# Side-chain replacements in a nanobody directed at PurS

The target was PurS, a subunit of phosphoribosylformylglycinamidine synthase from Thermoplasmata: MLKAKVEVRLKKGVVDPEGKNITKALHLLHFNEVKEVKVAKVFEIFIADEKKEEAMKKVDEMCKKLLANPVINEYSISIEEIHD

The starting binder was a nanobody: QVQLVESGGGVVQTGDSLMLSCTVSGHISDSSVKGWFRQTPRKQREFVAAILSLSDKIIYGNSVKGRFTVSRDNAKNMVYLRMNSLKPEDTAVYFCAVREWSSLTPESMADADYWGQGTQVTVSS

The site combined target strands bearing Glu7, Arg9 and Glu74 to Ser78 with a helical face running from Lys52 to Lys64 and a loop bearing Lys11 and Lys12. It offered backbone groups for hydrogen bonding and nonpolar surface at Met56, Tyr75 and Ile77, set among charged side chains. Residues are numbered sequentially along each chain, without an antibody numbering scheme. All structures and effects described here are model predictions, untested by experiment.

The first design was S29H/D30L/W101F. In the binder's CDR1 loop, Ser29 had grazed the target strand, and Asp30 had formed a salt bridge with target Lys52. In CDR3, Trp101 had lain across target Glu7, Arg9 and Glu74 to Ser76. For this variant, binding was predicted to deteriorate relative to the start. It could not be placed reliably on the target, perhaps because a charge pair and part of a broad aromatic surface were removed together.

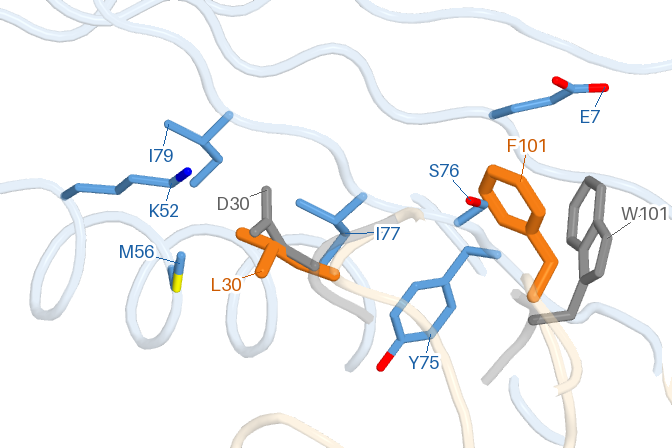
W101F and D30L are overlaid on the earlier pose near target Glu7, Lys52 and Tyr75, with old side chains gray, new ones orange and target residues blue. The close-ups each come from a single predicted structure, whose polar contacts are dashed; the description keeps to bonds found in a majority of the models.

D30I/S31V replaced binder Asp30 and Ser31, both hydrogen-bonded to the backbone of target Ile77. The pair pushed predicted binding downward. No dependable pose emerged. Branched, nonpolar side chains may have fitted poorly beside the strand, and isoleucine could not pair with target Lys52.

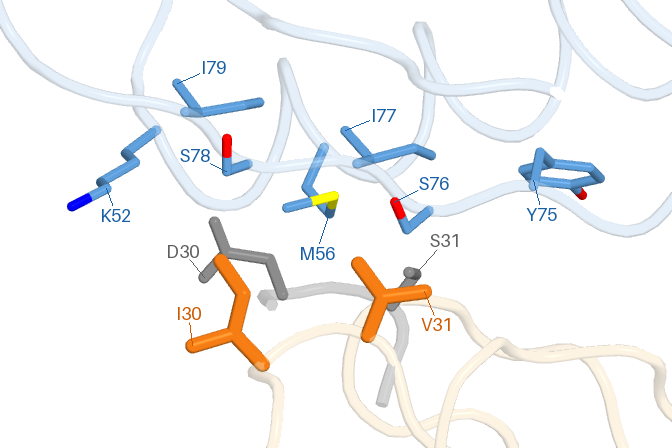
D30I and S31V are shown with target Lys52, Met56 and Ile77.

S31G/S103G removed the side chains of binder Ser31, which rested against target Ser76 and Ile77, and binder Ser103, which hydrogen-bonded to target Glu74. In the modelled complex, the variant bound about as favorably as the starting design, which remained the current lead. Gly31 kept the main-chain bond to Ile77, while Gly103 made no lasting contact, suggesting that neither serine side chain contributed much.

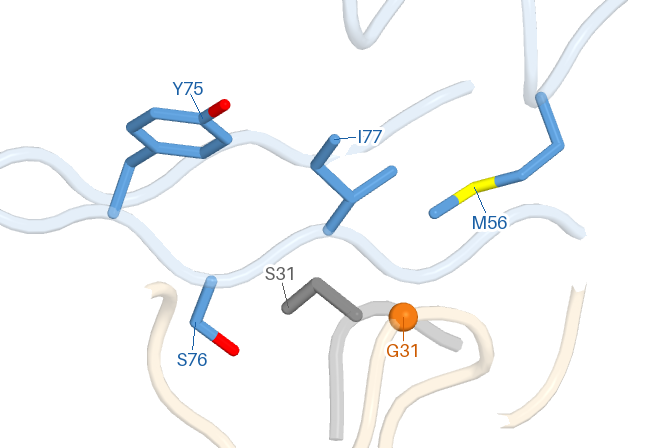
S31G is shown with target Met56, Ser76 and Ile77.

R99S/S102G altered CDR3, where Arg99 formed a salt bridge with target Glu74 and Ser102 bonded to the backbone of target Tyr75. Binding was expected to weaken. The pose became uncertain, plausibly because the loop lost polar anchors and gained a flexible glycine.

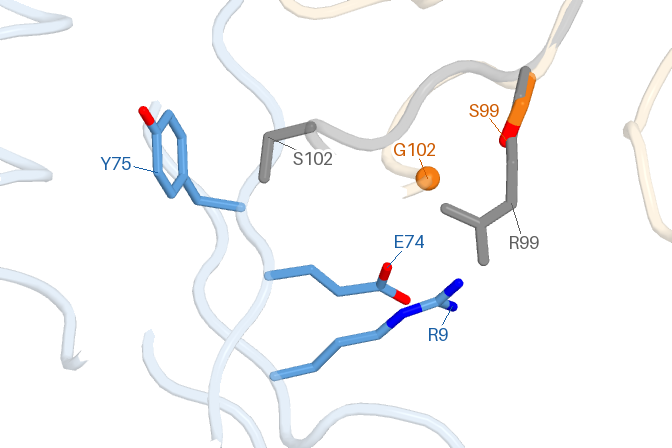
S102G and R99S are overlaid on the earlier pose beside target Arg9, Glu74 and Tyr75.

S31Y/S53A/E100L changed binder Ser31, beside target Ile77, along with Ser53, which had no steady partner, and Glu100, which had a backbone hydrogen bond with target Ser76. Together they pushed predicted binding sharply upward, and the design became the current lead. Tyr31 lay against target Met56, Asp60, Tyr75 and Ile77 and hydrogen-bonded to Asp60. Binder Ala53 stayed out of contact, and Leu100 only brushed the strand. Nearby, binder Ser29 engaged target Ile77 and Ser78, while binder Asp30 let go of target Lys52, Met56 and Ile77. A ring spanning helix and strand seemed the likeliest source of the gain, although no design isolated it.

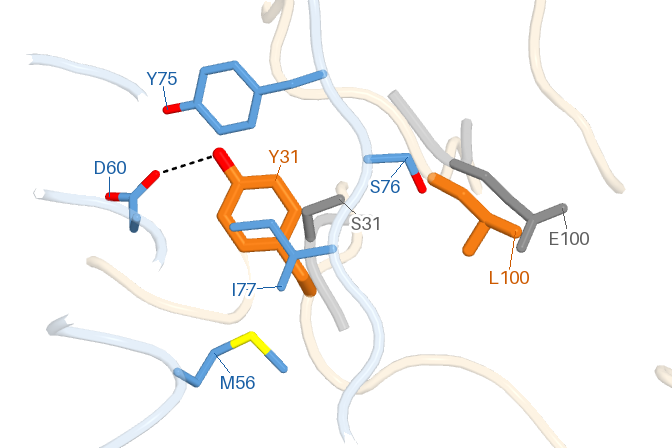
S31Y and E100L are shown with target Met56, Asp60, Tyr75 and Ser76.

Y31D/L54A/S102T replaced that tyrosine, binder Leu54, which touched target Met56 and Asp60, and binder Ser102 at target Tyr75. In the model, this variant bound far less favorably than the current lead. It had no reliable placement. Shrinking the nonpolar surface and bringing a carboxylate toward Asp60 were both plausible causes.

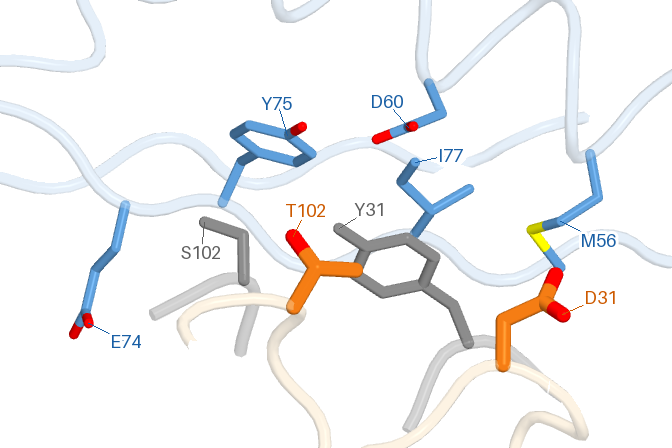
Y31D and S102T are overlaid on the earlier pose near target Met56, Asp60 and Tyr75.

S29N/L52S changed binder Ser29, which bonded to the backbone of target Ile77 and touched Ser78, and binder Leu52, which lacked a steady contact. Binding was predicted to deteriorate greatly. No pose could be trusted, but asparagine may have been too long to reproduce the serine's hydrogen bond.

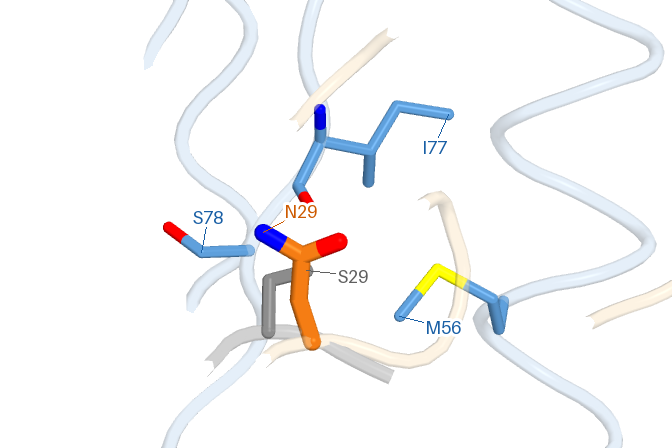
S29N is overlaid on the earlier pose beside target Met56, Ile77 and Ser78.

L52S/S55G involved two CDR2 residues, neither in steady contact with the target. It moved computed binding upward and was carried forward. The new residues also stayed clear of the target, but binder Asp56 gained a salt bridge with target Lys64, binder Leu54 shifted from target Met56 to Lys57, and binder Ser29 left target Ser78. Glycine may have let the loop settle differently along the helix. Since L52S was acceptable here, suspicion for the preceding loss fell mainly on S29N.

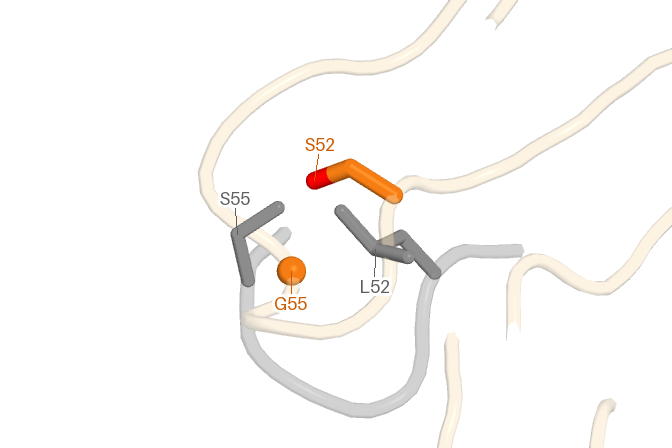
L52S and S55G are shown, with no target residue near enough to draw.

S29E/D56N replaced the binder's partners for the backbone of target Ile77 and for target Lys64. The modelled variant bound much less favorably than the current lead. Its position was unresolved. Asparagine could not preserve the salt bridge, and glutamate, like histidine and asparagine before it, may have been too large for position 29.

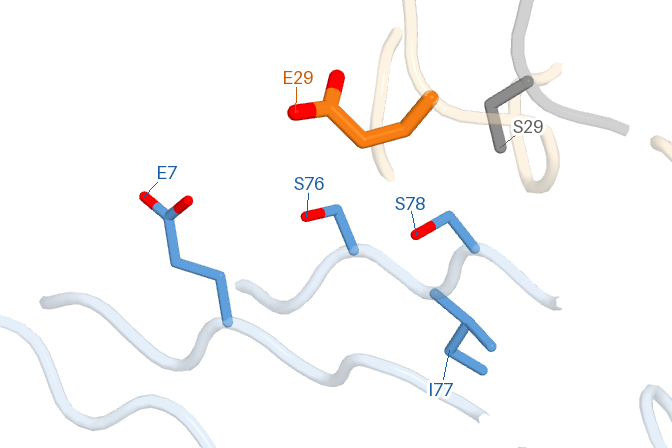
S29E is shown with target Glu7, Ile77 and Ser78.

S102Y/S103D changed the binder serines that hydrogen-bonded to target Tyr75 and Glu74. Predicted binding persisted essentially unchanged, and the replacements were not kept. Tyr102 retained the main-chain bond and reached target Lys64, while Asp103 paired with target Lys11 but sat near the like charge of Glu74. Binder Asp56 lost its bridge to Lys64 and approached target Asp60, so gains and losses apparently cancelled.

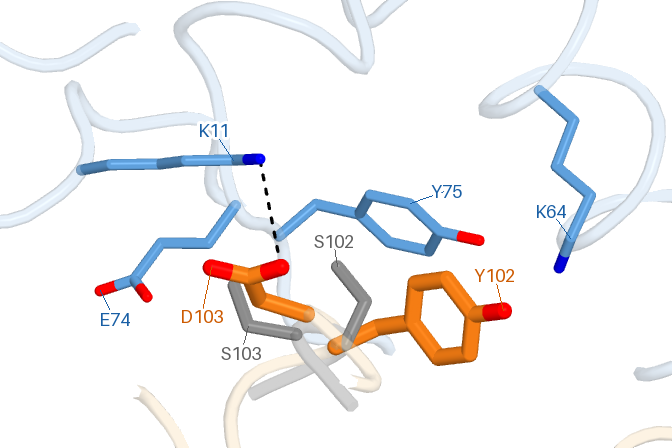
S102Y and S103D are shown with target Lys11, Lys64, Glu74 and Tyr75.

D30Y/S102G replaced binder Asp30, again paired with target Lys52 in the current lead, and binder Ser102 at target Tyr75. It drove predicted binding steeply downward. No convincing complex formed. The missing charge could have been responsible, as could the glycine, which may have loosened a backbone that serine and tyrosine both held against the strand.

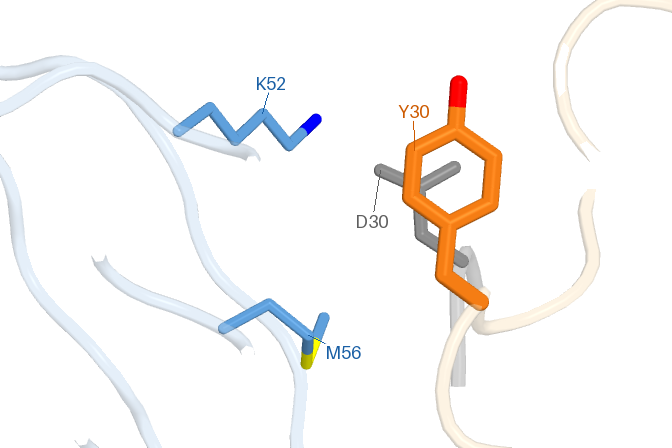
D30Y is overlaid on the earlier pose beside target Lys52 and Met56.

Y31M/R99N exchanged binder Tyr31, hydrogen-bonded to target Asp60, and binder Arg99, paired with target Glu74 but close to target Arg9. In the computed complex, the variant bound less favorably than the current lead. Met31 still touched target Met56, Asp60 and Ile77 but lacked the hydrogen bond and the Tyr75 contact, and Asn99 found no steady partner. New contacts elsewhere, including a salt bridge from binder Asp111 to target Lys12, apparently did not compensate.

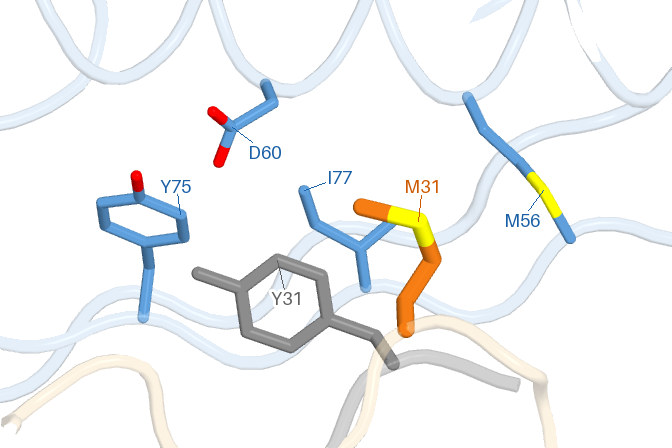
Y31M is shown with target Met56, Asp60, Tyr75 and Ile77.

L54S/R99I altered binder Leu54, then resting against target Lys57 and Asp60, together with the arginine that bridged to target Glu74. Binding was expected to deteriorate severely. The nanobody could not be positioned with confidence, possibly because its holds on helix and strand were weakened at once.

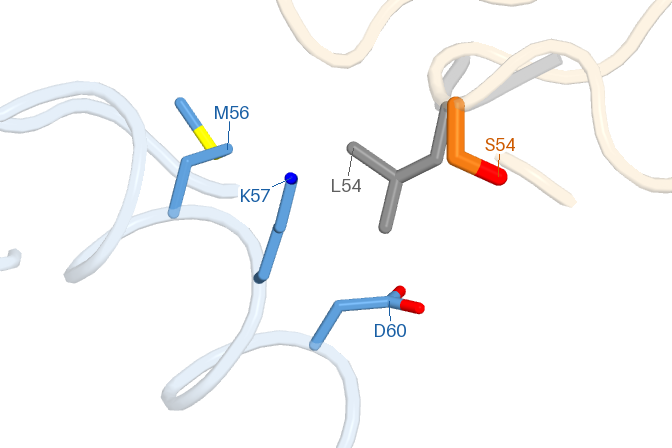
L54S is overlaid on the earlier pose near target Met56, Lys57 and Asp60.

Y31I/R99K again replaced the binder's partners for target Asp60 and Glu74. It sent computed binding far downward. The pose was uncertain even though lysine preserved the positive charge. Isoleucine may have lacked the ring's reach, or lysine the hydrogen-bonding geometry of arginine.

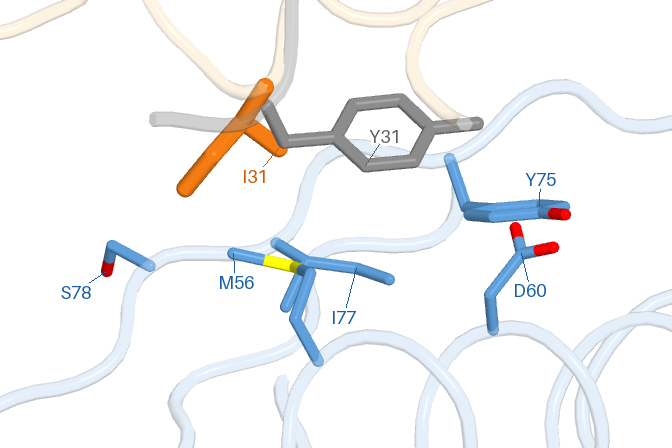
Y31I is overlaid on the earlier pose near target Met56, Asp60 and Tyr75.

S32N/V33A changed two CDR1 residues that made no steady contact with the target. In the model, the variant bound more favorably than the current lead and took its place. Neither new residue engaged the target, and binder Leu54 lost its contact with target Lys57. The contacts did not explain the gain, though an effect on loop shape next to binder Tyr31 was conceivable.

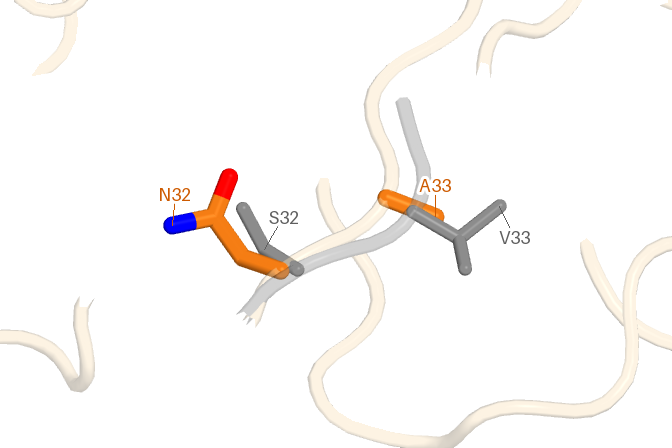
S32N and V33A are shown, with no target residue close enough to include.

Y31F/W101R removed the binder hydroxyl that bonded to target Asp60 and the indole that covered target Glu7, Arg9 and Glu74 to Ser76. Binding was predicted to worsen greatly. Phe31 kept the nonpolar contacts without the hydrogen bond, while Arg101 touched only target Arg9 and Glu74, placing a positive charge beside Arg9. Reduced coverage, repulsion and the lost bond could each have contributed.

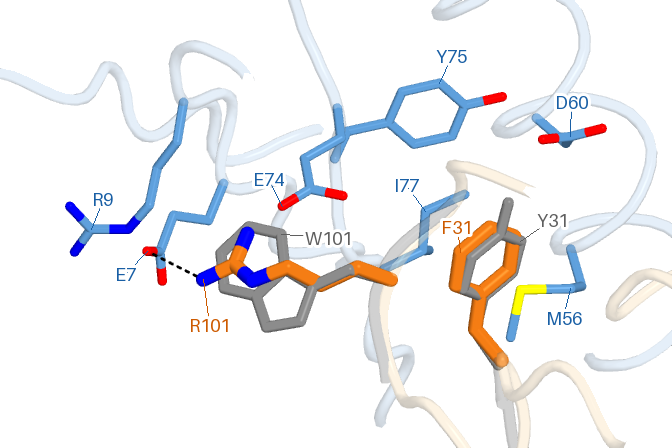
Y31F and W101R are shown with target Arg9, Met56, Asp60 and Glu74.

R99Y/S103N replaced binder Arg99 and Ser103, both in contact with target Glu74. It lowered predicted binding sharply. No reliable arrangement was found. Because position 103 had accepted glycine and aspartate in other designs, loss of the arginine was the likelier cause.

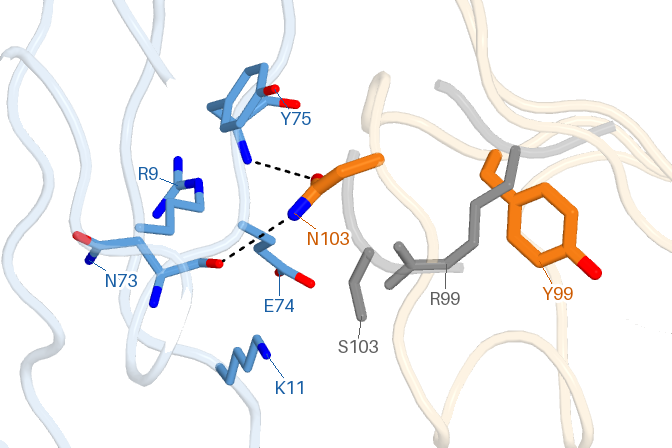
S103N and R99Y are shown with target Arg9, Lys11 and Glu74.

Y31L/W101G replaced binder Tyr31, lodged against target Met56, Tyr75 and Ile77, and binder Trp101, spread over the target strands. The modelled variant bound far less favorably than the current lead. It had no well-defined pose, presumably because leucine and glycine could not cover the surface occupied by the rings.

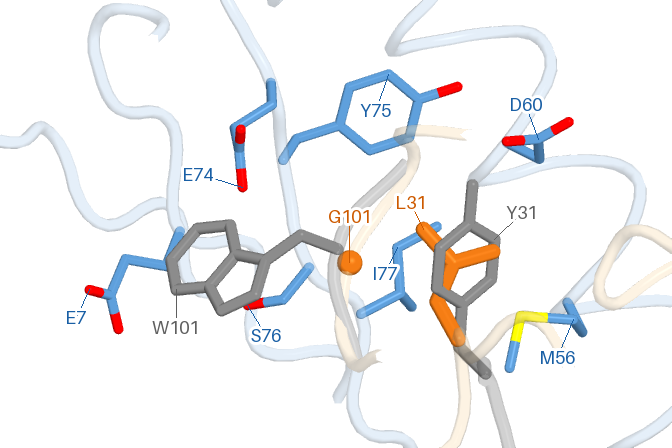
Y31L and W101G are shown with target Glu7, Met56, Asp60 and Tyr75.

The best design overall carried S31Y/S32N/V33A/L52S/S53A/S55G/E100L. Its interface was modelled with confidence, and it was predicted to bind far better than the start.

Its sequence was: QVQLVESGGGVVQTGDSLMLSCTVSGHISDYNAKGWFRQTPRKQREFVAAISALGDKIIYGNSVKGRFTVSRDNAKNMVYLRMNSLKPEDTAVYFCAVRLWSSLTPESMADADYWGQGTQVTVSS

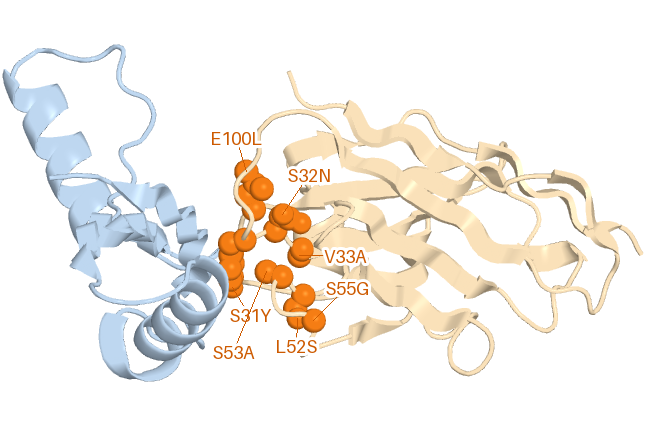
The whole final complex is shown with the target pale blue, the binder pale orange and the side chains that differ from the start as orange spheres.

For this target, the predictions favored two aromatic anchors on the binder: a tyrosine at 31, covering target Met56, Tyr75 and Ile77 with its hydroxyl at Asp60, and a tryptophan at 101 across the strands. Around them they favored a small serine at 29 and a non-glycine residue at 102 to bond with the target backbone, leucine at 54 against the helix, and binder Asp30, Asp56 and Arg99 opposite target Lys52, Lys64 and Glu74, respectively. Binder position 103 appeared tolerant, and changes just outside the contact surface in CDR1 and CDR2 brought further predicted gains. The models disfavored designs that gave up either anchor, enlarged residue 29, shortened residue 54 or removed the paired charges, although replacements always came in groups and the share of each remained an inference.